User: How can a nanobody grip a site that mixes aromatic and aliphatic side chains with charged groups and exposed loop backbone? The target is adenine phosphoribosyltransferase from Actinomycetes.

Target: MSRSPARAPDDVRAELRSTFQWMTAGNERHGYADVTRWWRSPELLPRLGPALASLFAEERPTVVLGIASRGCLLGPLVAAHLGLGFVEVRKNRGPSTDNDAWLQTRTPPDYHDKQLDLGIRRDLVGSADRVLLVDDWVATGGQALGARALVEQADATWLGLAVLVDGLTEPAVRRRLGVRSLLHIREL

Starting nanobody: QVQLQESGGGLVQAGGSLRLSCAASGSIGTILIMGWYRQAPGKEREFVAAINLGGNTFYADSVKGRFTISRDNAKNTVYLQMNSLKPEDTAVYYCAVKLGPSDDDDYWGQGTQVTVSS

Computed backbone of the complex, before any changes:
Amino acid sequence: MSRSPARAPDDVRAELRSTFQWMTAGNERHGYADVTRWWRSPELLPRLGPALASLFAEERPTVVLGIASRGCLLGPLVAAHLGLGFVEVRKNRGPSTDNDAWLQTRTPPDYHDKQLDLGIRRDLVGSADRVLLVDDWVATGGQALGARALVEQADATWLGLAVLVDGLTEPAVRRRLGVRSLLHIREL
Amino acid sequence: QVQLQESGGGLVQAGGSLRLSCAASGSIGTILIMGWYRQAPGKEREFVAAINLGGNTFYADSVKGRFTISRDNAKNTVYLQMNSLKPEDTAVYYCAVKLGPSDDDDYWGQGTQVTVSS
Repeated sequence: MSRSPARAPDDVRAELRSTFQWMTAGNERHGYADVTRWWRSPELLPRLGPALASLFAEERPTVVLGIASRGCLLGPLVAAHLGLGFVEVRKNRGPSTDNDAWLQTRTPPDYHDKQLDLGIRRDLVGSADRVLLVDDWVATGGQALGARALVEQADATWLGLAVLVDGLTEPAVRRRLGVRSLLHIREL
Repeated sequence: QVQLQESGGGLVQAGGSLRLSCAASGSIGTILIMGWYRQAPGKEREFVAAINLGGNTFYADSVKGRFTISRDNAKNTVYLQMNSLKPEDTAVYYCAVKLGPSDDDDYWGQGTQVTVSS
């Protein structure tokens, strides 16, 4: 049975909605989502780590992972709140002279053939770890599925994915990733 | 794989109307923003119109009052009603969708030609 995630305080959820902007007038990205106020707000930013952490507090994670770039913004905030370390999932690491030091995988293709190489340092995640992935938004879930594959290569335990916004439409992907969120996309 | 299928382009006389459609298919999640861009020969691609998940609409100044964007969320389809067409509207029109705030979440159609004769 999937446990209902702990609800963030109503003021955190309300502030995320109120500072989310659908457009930037005069910008080449007219009508695009603008989430930059989430990070710029000194009232909101310090509360994001605790709010995301609360989604998995009962699961007792040992390490937090985050995918570059915004997972690397939010992940350390969650890790610091929980008293844990943080591990970056790097994109497009590519071949290097120390490939033996990296666990690597490639995300499934989507249209435009957007495949990404993902990697973590081999020594930073091991079989005793219980891993929480953190990001701002999950859309298709492809990058997060890639991160799960890395965790499985490390023989570690995947606990789930904590995000600010869940945009998934497929329940099977949500279940496979163990997604918990502060908001569903339709609440924006 | 996810596909964007554009339709409704063609040749029309100035003052006429066309309706463009773009359907997104496949497992793509909830589409945050749907929109239209256009590119005339020798010019840069420019924004035309967009509509967000909540139904708010945005238009370039050059088309405001003449073009209307709408979406059908059940069909993942965006429409562009183009009225009072001018020769300056001649371009390839591209459907675009955005699944989230990251640049990695942007997807484009192959384009459909709109030609407005004087």

Expert: It has to cover greasy surfaces without stranding polar groups. All structures and binding outcomes here come from computation, not measurement. Numbering is sequential along each chain, with no antibody scheme. Substitutions are in the binder, the residues they touch are the target's, and the parent sequence is the best design so far.

User: In CDR3, Gly100 grazes Trp137, Asp105 grazes Lys114 and Ala139, and Tyr107 rests on Lys114. Is G100L with D105T and Y107R a predicted improvement?

Expert: No, a step backward. Leu100 covers Trp137 and Ala139, and Arg107 bonds to Tyr111's backbone, but the binder shifts. That probably costs more, breaking binder Leu99's hydrogen bond to Trp137 and binder Asp104's salt bridge to Lys91.

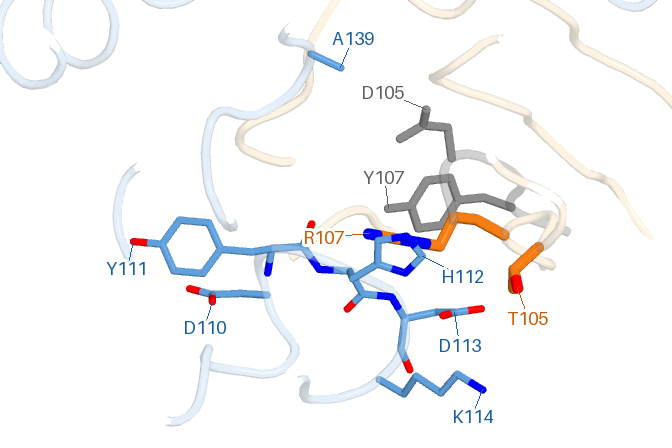
Y107R and D105T near target Tyr111, His112 and Lys114, with old side chains gray, new ones orange and target residues blue. Each close-up shows one of several predicted models, with close polar atoms joined by dashes; the description keeps to bonds found in a majority of the models.

User: In CDR1, Ser27 hydrogen-bonds to Glu170, and Gly29 skims Ala139, Gly167 and Thr169. Good or bad for binding: S27G with G29W?

Expert: Neither, by prediction, so the parent sequence stays. Gly27 makes no lasting contact, Trp29 only brushes Thr169, and binder Thr30 loses a backbone bond to Gly167. These losses appear tolerable.

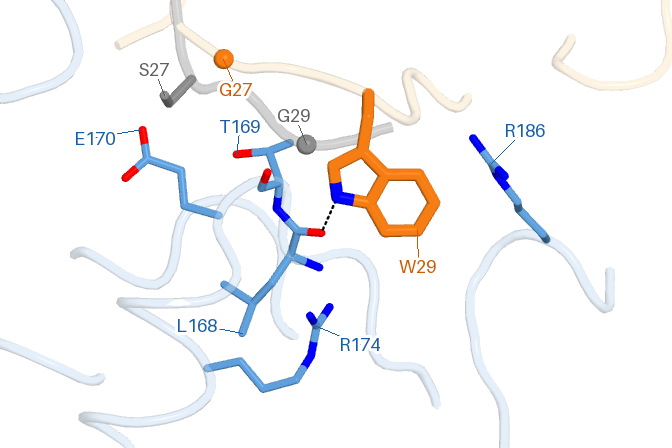
G29W and S27G near target Thr169 and Glu170, with the old binder overlaid on the new pose.

User: Ser27 bonds to Glu170, Asn52 in CDR2 lies against Trp22, and Lys98 in CDR3 has no steady partner. Does combining S27N, N52M and K98Y reduce affinity?

Expert: Yes, predicted affinity falls. Asn27 bonds to Thr140's backbone and Tyr98 engages His30, Tyr32 and Ala33, but Met52 leaves Trp22. The binder moves, again sacrificing its Trp137 and Lys91 bonds, which likely explains the decline.

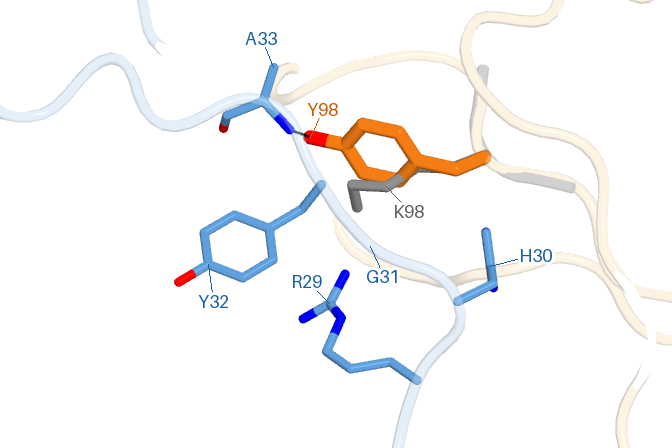
K98Y beside target His30, Tyr32 and Ala33.

User: From those same contacts, what happens to binding with N52M and K98R?

Expert: It likely goes up, and this mutant becomes the parent sequence. Met52 stays on Trp22, while Arg98 hydrogen-bonds to Gly31's backbone and lies against Tyr32. Arginine's flat, hydrogen-donating tip suits a carbonyl beside a ring, though either substitution could contribute.

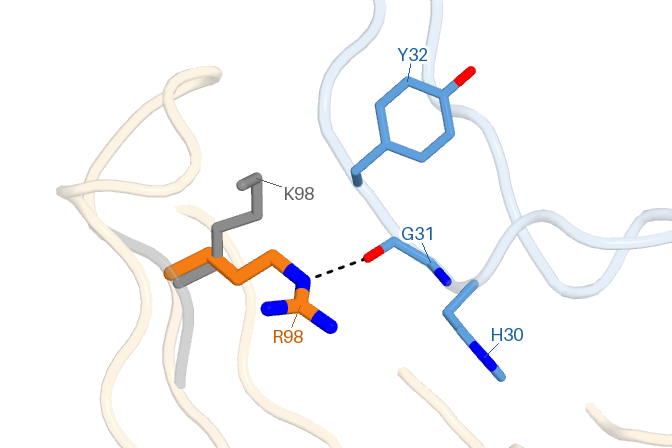
K98R beside target Gly31 and Tyr32.

User: Ser27 bonds to Glu170, and Asp104 pairs with Lys91 and Gln143. How should S27D with D104H rank?

Expert: Below the parent sequence in predicted binding. Asp27 brings a negative charge close to Glu170, and His104 hardly reaches its neighbors. Both repulsion and the missing salt bridge plausibly hurt.

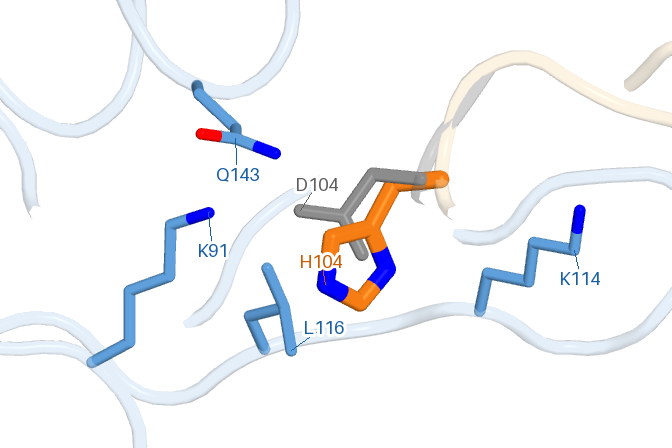
D104H near target Lys91 and Gln143.

User: Asp106 in CDR3 bonds to Lys114 through its own backbone. Is D106L a predicted improvement?

Expert: Yes, and it is carried forward. Leu106 merely brushes Lys114, while binder Pro101 gains contact with Arg70. The loop may settle better, but the contacts don't clearly explain the gain.

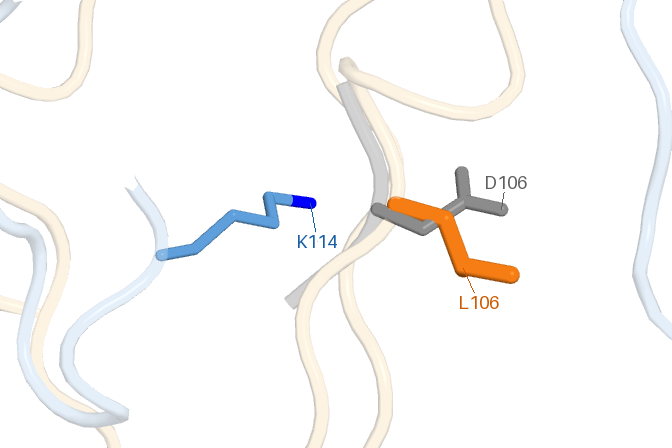
D106L beside target Lys114.

User: Arg98 holds Gly31's backbone and rests on Tyr32. Good or bad for binding: R98F?

Expert: Very bad, in the model. Phe98 covers both residues but cannot donate the hydrogen bond, and binder Pro101 loses Arg70. Packing alone seems a poor replacement.

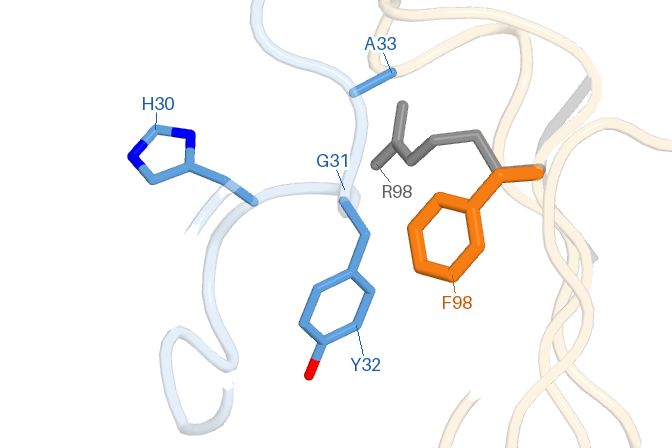
R98F beside target Gly31 and Tyr32.

User: Does R98I, replacing that same link to Gly31 and Tyr32, reduce affinity?

Expert: Yes, it is predicted to. Ile98 touches Gly31 but loses both the hydrogen bond and Tyr32, again suggesting that this spot needs arginine's reach and polar tip.

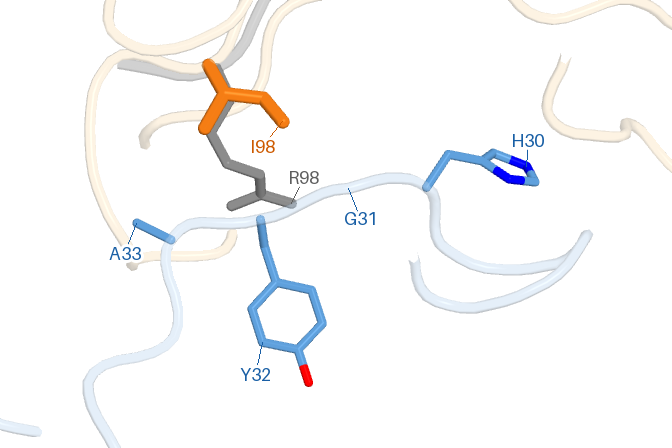
R98I near target Gly31 and Tyr32.

User: Ser27 bonds to Glu170, Ile28 grazes Thr140, and Pro101 nestles against Val35, Arg70 and Trp137. What happens with S27L, I28M and P101I?

Expert: Binding likely goes down. Ile101 keeps proline's partners and Met28's backbone bonds to Thr169, but Leu27 cannot bond to Glu170, and binder Leu99 loses its Trp137 bond. Proline's rigidity may help position that neighboring backbone.

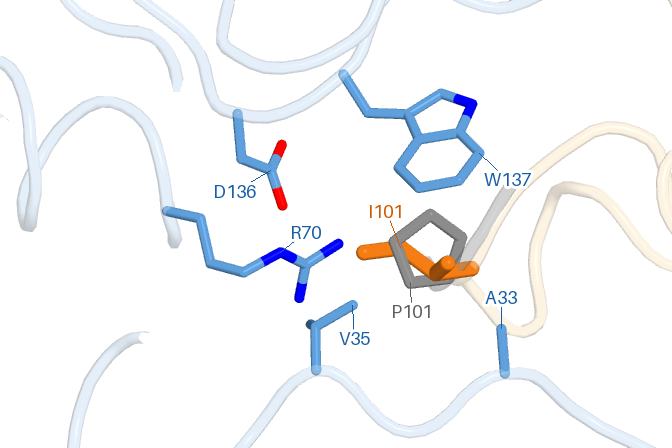
P101I among target Val35, Arg70 and Trp137.

User: Phe58 in CDR2 skims Met23, Arg98 holds Gly31 and Tyr32, and Gly100 grazes Trp137. How should F58M with R98Y and G100L rank?

Expert: Far below the parent sequence, by prediction. No reliable binding arrangement emerges, so contacts cannot explain it, although losing arginine fits the earlier results.

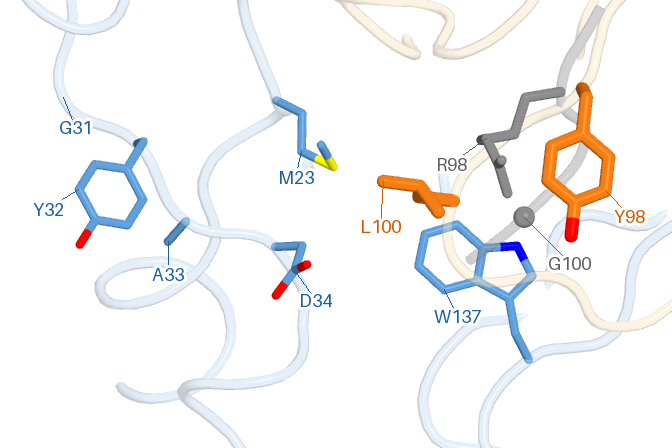
R98Y and G100L with target Gly31, Tyr32 and Trp137.

User: Leu32 in CDR1 sits among Trp22, Trp137 and Ile185, and Leu53 in CDR2 touches Ile185 and Arg186. Is L32A with L53R a predicted improvement?

Expert: No, a step backward. Ala32 reaches only Trp22, and Arg53 finds no stable partner. The pair probably leaves the hydrophobic patch underfilled.

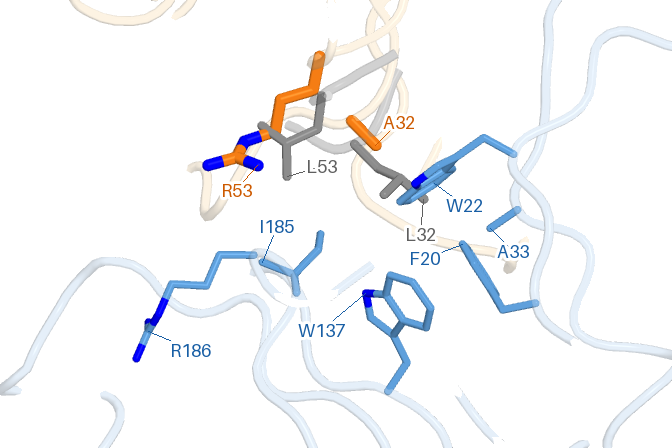
L32A and L53R near target Trp22, Trp137, Ile185 and Arg186.

User: Phe58 and Gly100 lightly touch Met23 and Trp137, respectively. Good or bad for binding: F58S with G100P?

Expert: Very bad, as modelled. Ser58 meets Thr24 and Pro100 covers Trp137 and Ala139, but the binder shifts and its Leu99 loses both those partners. Position 100 may need glycine's flexibility, though no mutant isolates it.

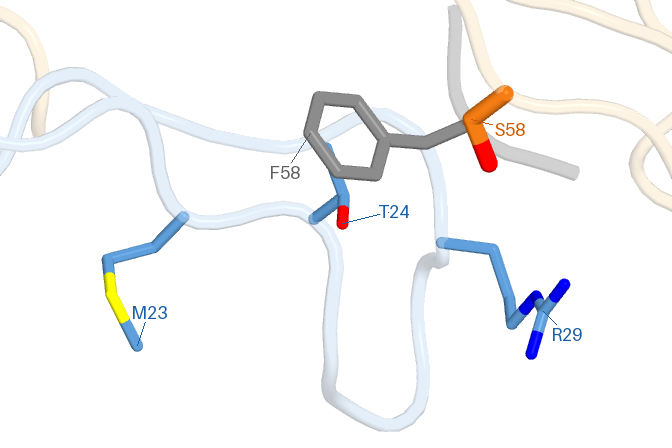
F58S near target Met23 and Thr24.

User: Phe58 skims Met23, Pro101 contacts Val35, Arg70 and Trp137, and Asp104 bonds to Lys91, Lys114 and Gln143. Does combining F58L, P101L and D104S reduce affinity?

Expert: Yes, predicted affinity drops sharply, and the model cannot place the binder confidently. Removing CDR3's proline and salt bridge together is a plausible cause.

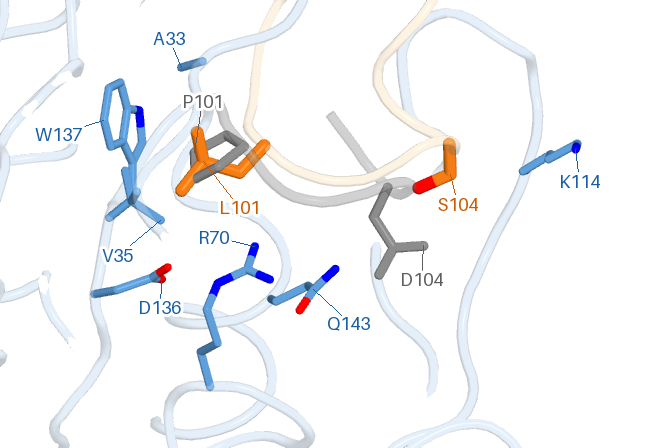
P101L and D104S with target Val35, Arg70, Trp137 and Gln143.

User: Gly29 skims Ala139, Gly167 and Thr169, Arg98 holds Gly31 and Tyr32, and Pro101 keeps its usual partners. What happens with G29L, R98V and P101I?

Expert: Binding likely goes far down. Leu29 meets Tyr111, Val98 hardly reaches Gly31, and Ile101 moves to Trp38 and Ile185 while retaining Trp137. The shifted binder also loses its Gly167 backbone pairing, so the new greasy contacts apparently cannot compensate.

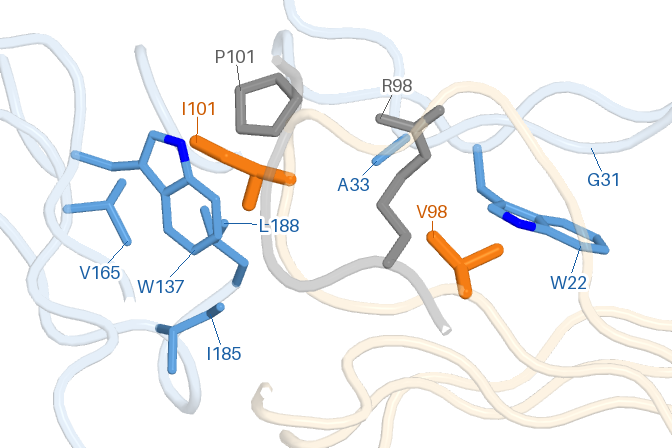
P101I and R98V near target Gly31, Trp137 and Ile185.

User: Leu32 fits among Trp22, Trp137 and Ile185. How should L32F rank?

Expert: Below the parent sequence in predicted binding. Phe32 adds Phe20 and Leu188 but gives up Trp22, suggesting that shape matters more here than bulk.

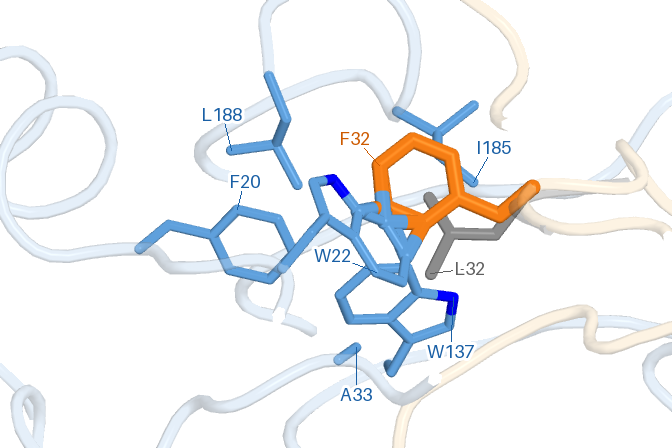
L32F among target Phe20, Trp22, Trp137 and Leu188.

User: Phe58 skims Met23, and Ser102 in CDR3 grazes Arg70. Is F58I with S102Y a predicted improvement?

Expert: No, a large step backward. Ile58 meets Thr24, and Tyr102 covers Val35 and Arg70 and bonds to Asp136. However, binder Pro101 loses Arg70 and binder Asp104 loses Gln143, so tyrosine may crowd its own loop.

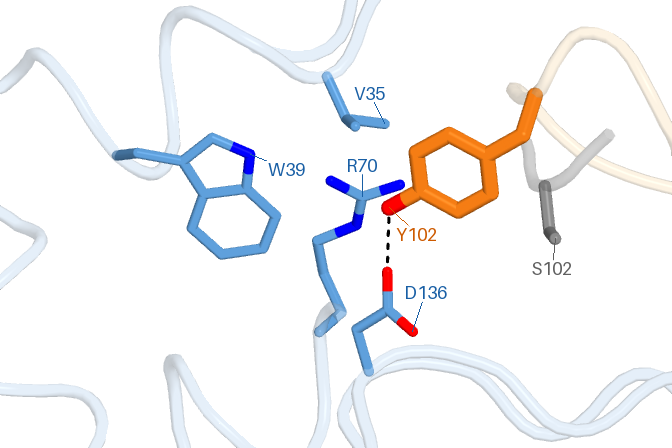
S102Y near target Val35, Arg70 and Asp136.

User: Ile28 grazes Thr140, Gly54 in CDR2 has no steady contact, and Phe58 skims Met23. Good or bad for binding: I28T with G54N and F58H?

Expert: Good, by prediction, making this the parent sequence. Thr28 hydrogen-bonds to Thr140's backbone, pairs backbones with Thr169, and touches Glu170 and Val173. Asn54 lies against Trp22, and His58 bonds to Thr24. Polar groups seem to suit these edges, though the credit cannot be divided.

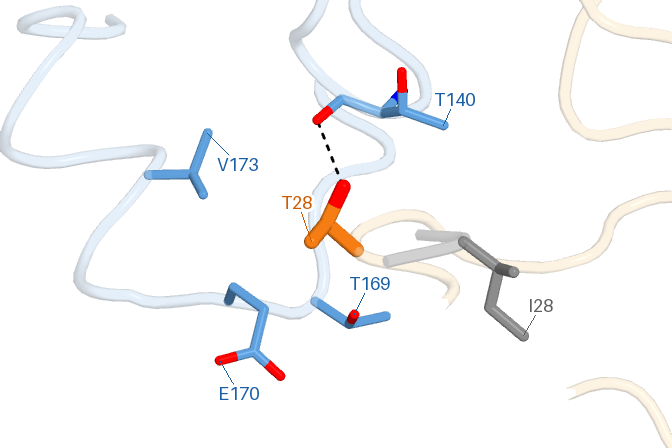
I28T among target Thr140, Thr169, Glu170 and Val173.

User: Gly29 now lightly touches Ala139, Thr140 and the loop from Gly167 to Thr169. Does G29W alone reduce affinity?

Expert: Yes, in the model. Trp29 rests on Thr140, and binder Thr28 loses its Thr140 bond and Thr169 backbone pairing. Tryptophan may have been tolerated earlier, alongside S27G, because those bonds had yet to form.

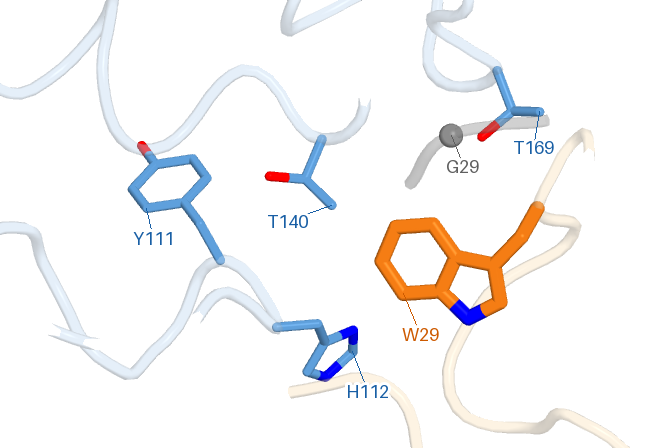
G29W near target Thr140 and Thr169, with the old binder overlaid on the new pose.

User: Which design is best overall?

Expert: The one carrying I28T, N52M, G54N, F58H, K98R and D106L. It is predicted to bind far better than the start, with a confidently modelled interface.

Final nanobody: QVQLQESGGGLVQAGGSLRLSCAASGSTGTILIMGWYRQAPGKEREFVAAIMLNGNTHYADSVKGRFTISRDNAKNTVYLQMNSLKPEDTAVYYCAVRLGPSDDDLYWGQGTQVTVSS

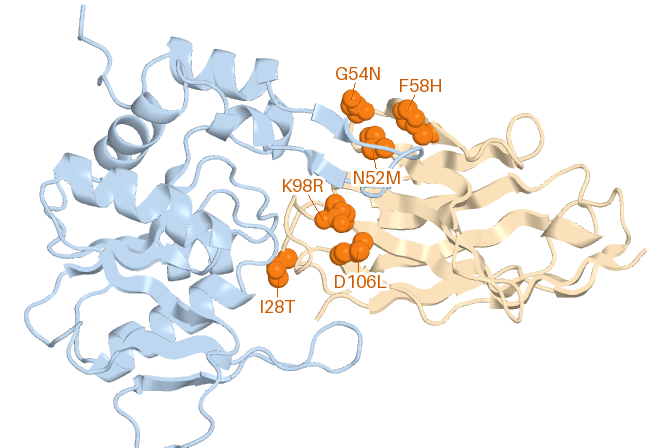
The final complex, with the target pale blue, the binder pale orange and side chains that differ from the start as orange spheres.

User: What does this target want from a binder?

Expert: The predictions favor a hydrophobic center surrounded by hydrogen bonds. Binder Leu32 fits among target Trp22, Trp137 and Ile185, while binder Ile33, Met52, Leu53 and Asn54 also cover Trp22. Binder Thr28 and Thr30 bond to the backbone around target Thr140, Gly167 and Thr169, and binder His58 bonds to Thr24.

In CDR3, they favor arginine at 98 for target Gly31 and Tyr32, Leu99's backbone bond to Trp137, a compact proline at 101, and an acid at 104 facing Lys91. Leucine beats aspartate at 106 for unclear reasons.

They disfavor nonpolar replacements at 98, a ring at 32, and bulk at 29 beside Thr28. On evidence from combined substitutions, also avoid an acid at 27, larger residues at 100 or 102, and new contacts that displace established bonds.